# Designing a minibinder against Paenibacillus coproporphyrinogen III oxidase

## The starting design and how it sits

The target is coproporphyrinogen III oxidase from Paenibacillus, an enzyme of heme biosynthesis; the chain used may be a single domain of it. Everything below, poses and outcomes alike, comes from a structure prediction model; nothing was measured in an assay.

Target sequence: MIHKSGLTTENYATLEDEFIVYIYDSLRWLDTWNPSTGMRCSGLNNYGITVIEEQDVLLKFYQLIRAWMDLFSHATDPIVLTGNYCFDGEEQKGYYEKLVYNKLELINELHKLANMAKYAEINGRCIVHFGI

The starting binder is a 66-residue minibinder.

Starting binder sequence: EPEVRLYFEDGEEIRVPLEEVRELARSEEFREELETNTFIGELRLADGSEKEFFIFLSRSRRRRRR

This is the structural model for those sequences.
């Protein structure tokens, strides 16, 4: 039986790992926990599961995602970001990854995530993040 | 004991141990199911407590691009 407590096709959001890395420092400001170990964490686990549970943390997560949405609203389409430093051992050269996102698609996905955080904060639910 | 349960609008129910959910979440079939269906998720912990949740996934660019 599907529960009618406001769940929709927007109960699920996906972001690319390199984008998560791009905003990673801001995510470390969130006090989260790992349900597999029971330990508290700062931010999201890249290779594991992270729970964002407490109402004040969910509110902060919402506010962080909204802030990134506001920032990206000023960007060109596509949005172009400088990603991680990579070293090409074959050419003995380093370079920075170039991240290219469709503006509407990225902002819409962030909007879904922000809505999830707000609903979870209001309704006493949590967000479970699954890493790569 | 710790497990994730997903209840979909069509009556389908998925139950997986927590440690197996990450692999399931990488599946294109599962992701398509999430995008096309309404669902309710429950996180069941080893102590028997339950909490409804929303899903947030990280996608590896290298895996998806190939």
């Amino acid at each position: 039986m599907i529960h009618k407590s406001g769940l929709t096709t927007e109960n699920y959001a996906t972001l690319e790992d390199e984008f998560i890395v791009y905003i990673y420092d801001s995510l470390r400001w969130l006090d989260t926990w790992n349900p597999s170990t029971g330990m508290r964490c700062s931010g999201l686990n890249n290779y594991g599961i992270t729970v964002i549970e407490e109402q004040d943390v969910l509110l902060k997560f919402y506010q962080l995602i909204r802030a990134w949405m506001d920032l990206f609203s000023h960007a060109t389409d596509p949005i172009v970001l400088t990603g991680n430093y990579c070293f090409d051992g074959e050419e003995q050269k380093g370079y920075y990854e170039k991240l290219v996102y469709n503006k509407l698609e990225l902002i819409n996905e962030l909007h879904k995530l922000a809505n999830m955080a707000k609903y979870a904060e209001i309704n006493g639910r949590c967000i479970v993040h699954f890493g790569i | 004991e710790p497990e994730v349960r997903l209840y979909f609008e069509d009556g389908e129910e998925i139950r997986v141990p927590l440690e197996e959910v990450r692999e399931l979440a990488r599946s294109e079939e599962f992701r398509e199911e999430l995008e096309t269906n309404t669902f309710i998720g429950e996180l069941r912990l080893a102590d028997g407590s339950e909490k409804e949740f929303f899903i947030f996934l990280s996608r590896s660019r290298r895996r998806r691009r190939r």

Its core is strand 4, roughly residues 51 to 59, which was modelled with backbone hydrogen bonds to two stretches of the target: N11 to D17 on one side and C126 to F130 on the other. From this strand, the binder's F56 entered a greasy pocket formed by the target's L15, I20, L44, F61 and L113, with H129 beside it. Helix 1 lay over the target's F130, and its R22 hydrogen-bonded to the backbone of Y47 and I132. Helix 2 leaned on the target's Y12.

In each trial, edits were made to the best design so far, called the reference.

## Trial 1: E52D + F53H

Both edits fell in strand 4. E52 formed a salt bridge with the target's R125, and F53 packed against C126 and V128. The edited design was less likely to bind, by the model, and the reference stayed as it was. Neither new side chain was placed firmly enough for its contacts to be read. Histidine is more polar than phenylalanine, which may suit the spot by C126 and V128 less well, but the trial did not separate the two edits.

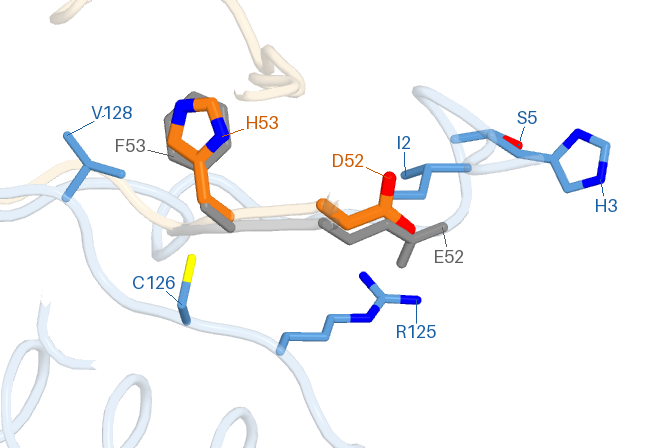
Close-up of E52D + F53H, with the old side chains in gray, the new ones in orange and target residues including R125, C126 and V128 in blue. Throughout, dashed lines are the polar contacts of just the one model drawn; the text counts only contacts that most of the models share.

## Trial 2: V21A + K51R

V21, on helix 1, packed on the target's F130. K51, at the start of strand 4, paired its charge with E53 and also touched C126. With both edits the design was more likely to bind, by the model, and it became the reference. A21 still reached F130, R51 kept the salt bridge and both neighbors, and the unedited R22 now packed on F130 too. Arginine keeps the positive charge that suits E53, but the contacts hardly explain the gain.

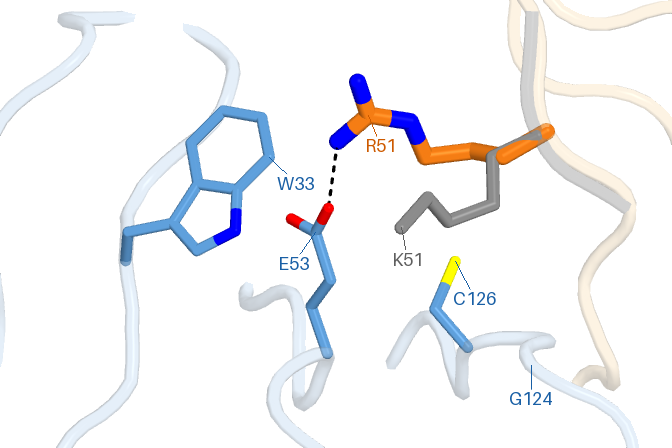
Close-up of K51R near the target's W33, E53 and C126.

## Trial 3: L45E + R61E

L45, on strand 3, packed on the target's W33. R61, in the tail after strand 4, lay against E16 and E18 and formed a salt bridge with E16. By the model, the double edit was far less likely to bind, so it was dropped. E45 ended up close to the target's E53, E61 made only slight contact with T14 and E16, and L57 lost its packing on Y12. The likely reason is repulsion, since both edits set a negative charge near acidic target residues.

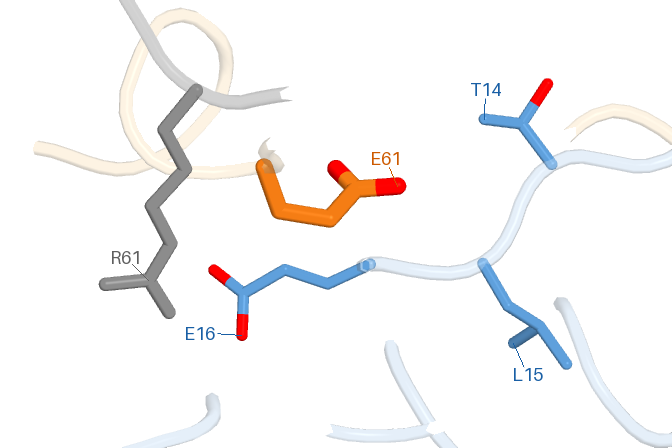
Close-up of R61E, with the old binder laid onto the new pose, near the target's T14, L15 and E16.

## Trial 4: A21D + A25Y

These two helix 1 alanines both rested on the target's F130. The model rated the edited design far less likely to bind, and the reference was kept. D21 found no lasting partner on the target, while Y25 packed on I49 and F130. Nearby, R22 lost its hydrogen bond to the backbone of Y47 and its packing on I49 and F130. A charged aspartate probably sits poorly beside F130, though tyrosine's bulk could also have contributed.

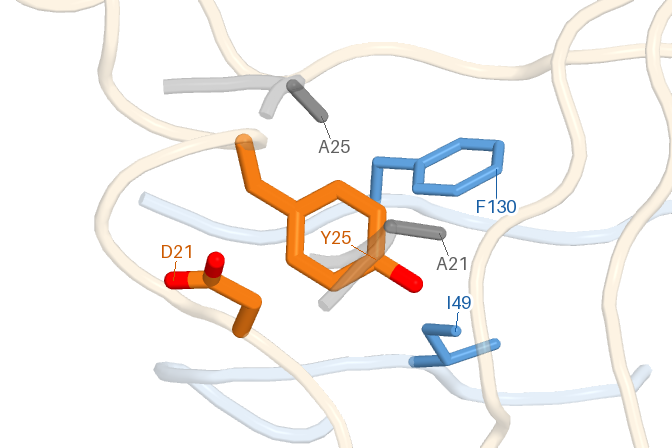
Close-up of A21D + A25Y, with the old binder laid onto the new pose, near the target's I49 and F130.

## Trial 5: T38E + R59E

T38, in the loop before strand 3, packed on the target's L7. R59, near the end of strand 4, held backbone hydrogen bonds with L15 and D17. This version was more likely to bind, by the model, and became the reference. E38 had no stable contact, whereas E59 kept the backbone bonds and packed on T14. The contacts do not explain the gain, and charge is no obvious answer with the acidic E16 and D17 so close.

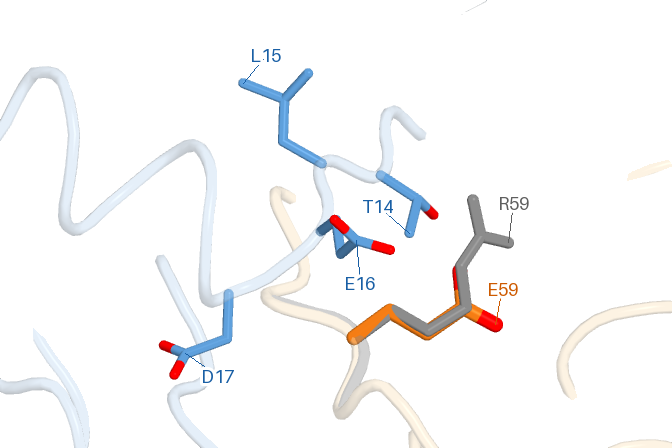
Close-up of R59E near the target's T14, L15, E16 and D17.

## Trial 6: E19S + E59R

E19, on helix 1, hydrogen-bonded to the target's S36, and E59 was the residue just described. The pair made binding less likely, by the model, and was not carried forward. S19 no longer held a contact, R59 kept everything E59 had, and R22 lost its packing on F130. Serine's shorter side chain may have cost the link to S36, but the two edits were not tested apart.

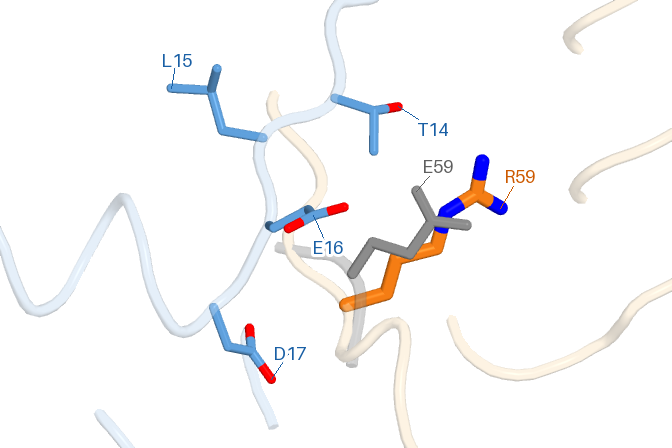
Close-up of E59R near the target's T14, L15, E16 and D17.

## Trial 7: L34M + I55K

L34, on helix 2, packed on the target's Y12. I55, in mid-strand 4, packed on Y12 and F130 and shared backbone hydrogen bonds with N11 and A13. The result was far less likely to bind, by the model, leaving the reference unchanged. Neither new residue had a trustworthy position. Lysine's charge is probably a poor fit between Y12 and F130; methionine, nonpolar like leucine, is the milder change.

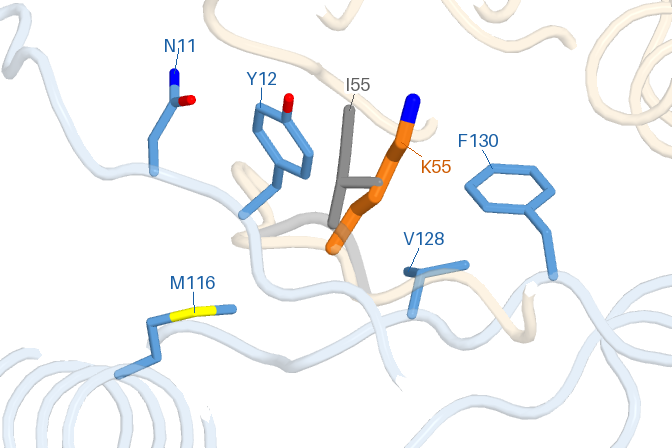
Close-up of I55K near the target's N11, Y12 and F130.

## Trial 8: R51W + E59S

R51 carried the salt bridge to the target's E53 and packed on C126; E59 packed on T14 beside its backbone bonds. By the model, the edited binder was far less likely to bind, and it was set aside. W51 still lay on E53 but lost C126, and S59 kept only the backbone bonds. L18 gained F130, and R22 gained a hydrogen bond to the backbone of G131. Tryptophan has no charge to pair with E53, a plausible reason for the drop.

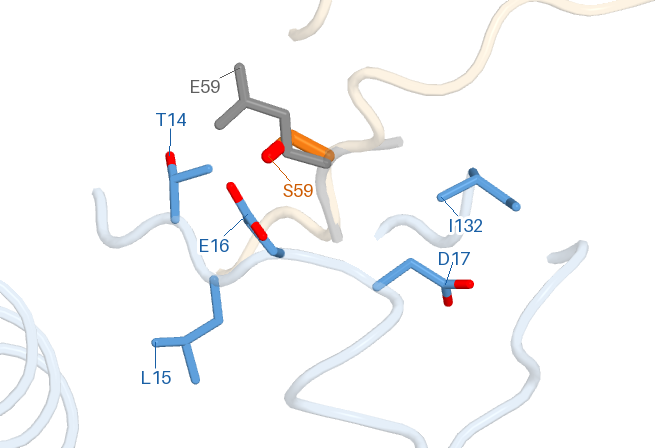
Close-up of E59S near the target's T14, L15, E16 and D17.

## Trial 9: R22K + F56W

R22 hydrogen-bonded to the backbone of the target's Y47 and I132 and packed on G48, I49 and F130. F56 filled the greasy pocket. Together the edits left the design far less likely to bind, by the model, and the reference stood. K22 kept the bond to I132 but lost the one to Y47, while W56 held all the pocket contacts and added L27. Tryptophan may simply be too large for the pocket, but lysine's lost contacts are an equally open explanation.

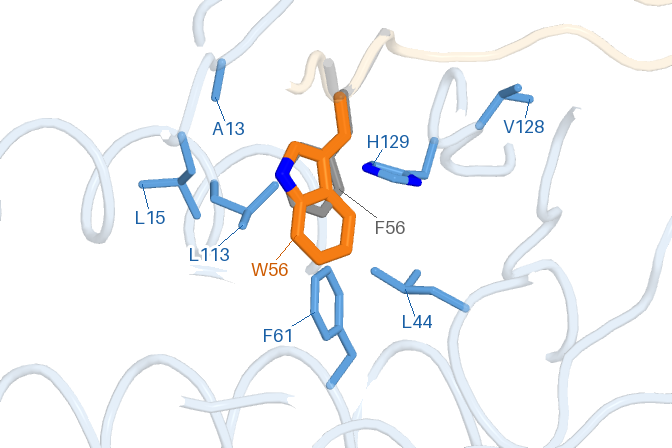
Close-up of F56W near the target's L15, L44, F61, L113 and H129.

## Trial 10: L43T + E52L

L43, on strand 3, made light contact with the target's V51 and V128. E52 had its salt bridge with R125 and a backbone hydrogen bond with C126. This combination was far less likely to bind, by the model, and was not kept. T43 brushed C126 and V128, and L52 gave up the salt bridge but still packed on R125. R22 also lost its bond to the backbone of Y47. Threonine is smaller and more polar than leucine, which may hurt here, but the lost charge pair could matter as well.

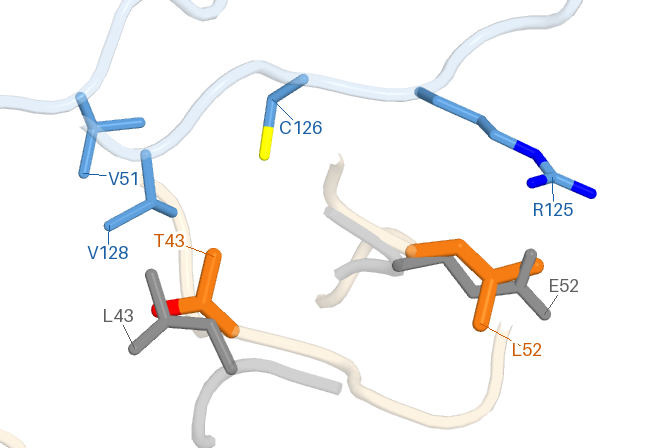
Close-up of L43T + E52L near the target's V51, R125, C126 and V128.

## Trial 11: E52L + I55L

E52 was tried as leucine again, now alongside I55, which packed on the target's Y12 and F130. The model found this version more likely to bind, and it became the reference. L52 kept its packing on R125 and its backbone bond with C126, and L55 preserved every contact of I55. R22 gained a hydrogen bond to the backbone of G131, and R51 packed on W33. Leucine keeps position 55 nonpolar, as Y12 and F130 seem to favor; evidently the salt bridge to R125 was not essential to the prediction.

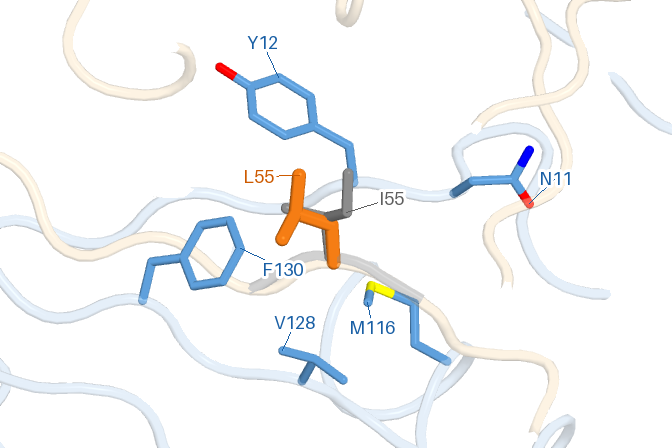
Close-up of I55L near the target's N11, Y12 and F130.

## Trial 12: E35I + L55F + F56Y

E35, on helix 2, made slight contact with the target's Y12. L55 packed on Y12 and F130, and F56 occupied the pocket. The triple edit was far less likely to bind, by the model, so the reference remained. I35 had no lasting contact, and F55 kept its packing but lost the backbone bond with N11. Y56 lost I20, L44, F61 and I127. Tyrosine's polar hydroxyl is probably unwelcome in so greasy a pocket, though the other edits may share the blame.

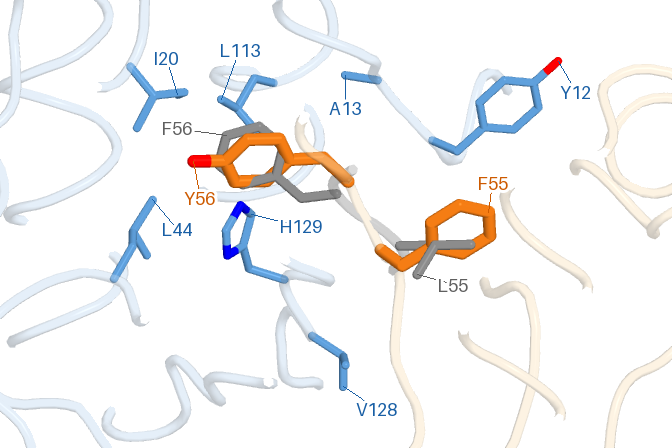
Close-up of L55F + F56Y near the target's Y12, I20, L44, L113 and H129.

## Trial 13: A25G + E35D + N37Q

A25 packed on the target's F130, E35 only grazed Y12, and N37, in the loop after helix 2, had no steady contact. With these edits the binder was more likely to bind, by the model, and it became the reference. G25 touched F130 lightly, Q37 touched N11 lightly, and D35 both packed on and hydrogen-bonded to Y12. V4 now packed on F130, while E19 lost its bond to S36. The new polar contact with Y12 may have helped, but no trial isolated it.

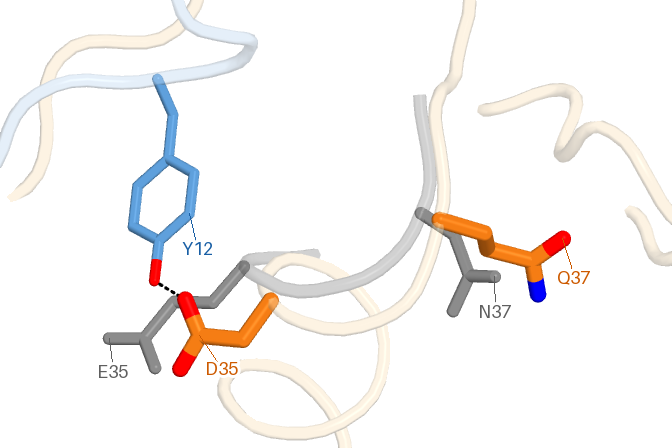
Close-up of E35D + N37Q near the target's Y12.

## Trial 14: E9P + R26K + I40P

E9 and I40 had no steady target contact, while R26, on helix 1, formed a salt bridge with the target's D17. The edited design was less likely to bind, by the model, and was not adopted. P9 still touched nothing, P40 made slight contact with N11, and K26 lost D17 for a faint touch on I132. The lost charge pair is one plausible cause, but the three edits cannot be told apart.

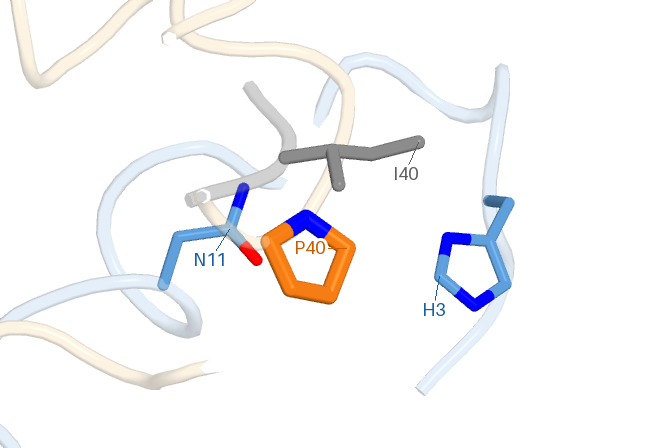
Close-up of I40P near the target's H3 and N11.

## Trial 15: A46P + F54L

A46, in a loop, had no steady contact. F54, on strand 4, packed on the target's M116, Y119, A120 and R125. The outcome was level: the design was about as likely to bind as the reference, by the model, and the reference was retained. P46 lightly touched P35. L54 kept M116, Y119 and its backbone bonds, gained T9, and lost A120 and R125. Leucine is also nonpolar, which may be why little changed.

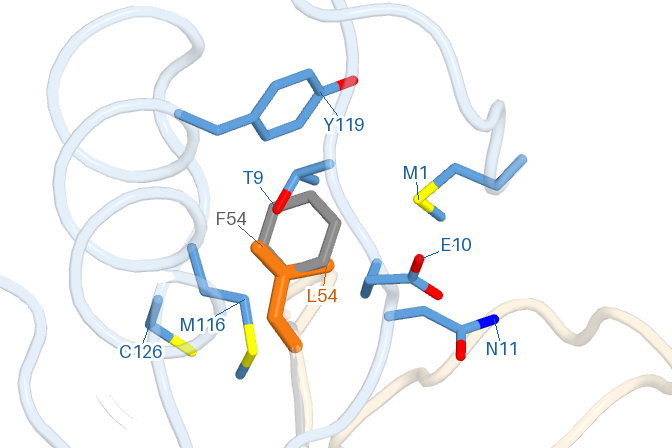
Close-up of F54L near the target's T9, M116 and Y119.

## Trial 16: F54L + E59R + R63Q

F54 and E59 had the contacts already described, and R63, in the tail, had none that lasted. Again the design was about as likely to bind as the reference, by the model, and the edits were not carried forward. L54 settled as before, R59 kept T14 and its backbone bonds, and Q63 touched nothing. Position 59 may tolerate either charge because much of its contact comes from the backbone.

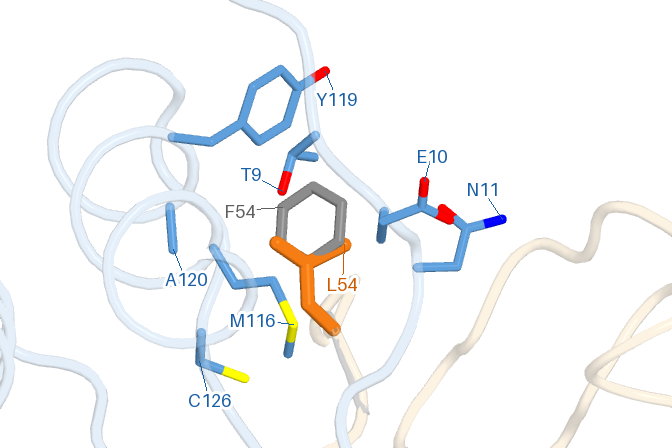
Close-up of F54L near the target's T9, M116, Y119 and A120.

## The overall best

The design from trial 13 remained the best. It carried V21A, K51R, T38E, R59E, E52L, I55L, A25G, E35D and N37Q, and was far more likely to bind than the starting design, by the model.

Final binder sequence: EPEVRLYFEDGEEIRVPLEEARELGRSEEFREELDTQEFIGELRLADGSERLFFLFLSESRRRRRR

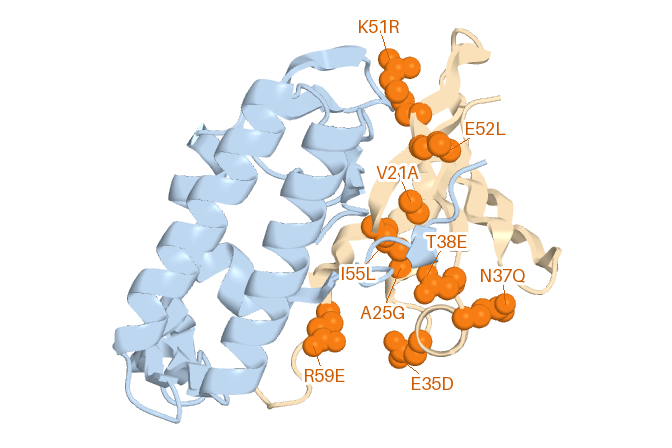
The whole final complex, with the target in pale blue, the binder in pale orange and the side chains that differ from the start as orange spheres.

## What this target wants from a binder

The predictions favored a nonpolar central strand. Position 56 should stay phenylalanine: tryptophan and tyrosine both appeared in much weaker designs, though never alone. Position 55 suited leucine, between the target's Y12 and F130; lysine and phenylalanine fared badly in company. Position 54 accepted phenylalanine or leucine, and position 52 could be leucine, although that edit also appeared in one poor pair.

Around the strand, charge mattered. A basic residue at 51 suited the target's E53, and one at 61 suited E16 and E18. Arginine at 22 and 26 made polar contacts that lysine only partly kept or lost, again in mixed trials. Small residues at 21 and 25 fitted over F130, and aspartate at 35 could hydrogen-bond to Y12.

The predictions advise against acidic side chains facing E16, E18 or E53, charge beside F130, and polar groups in the pocket around F61 and L113.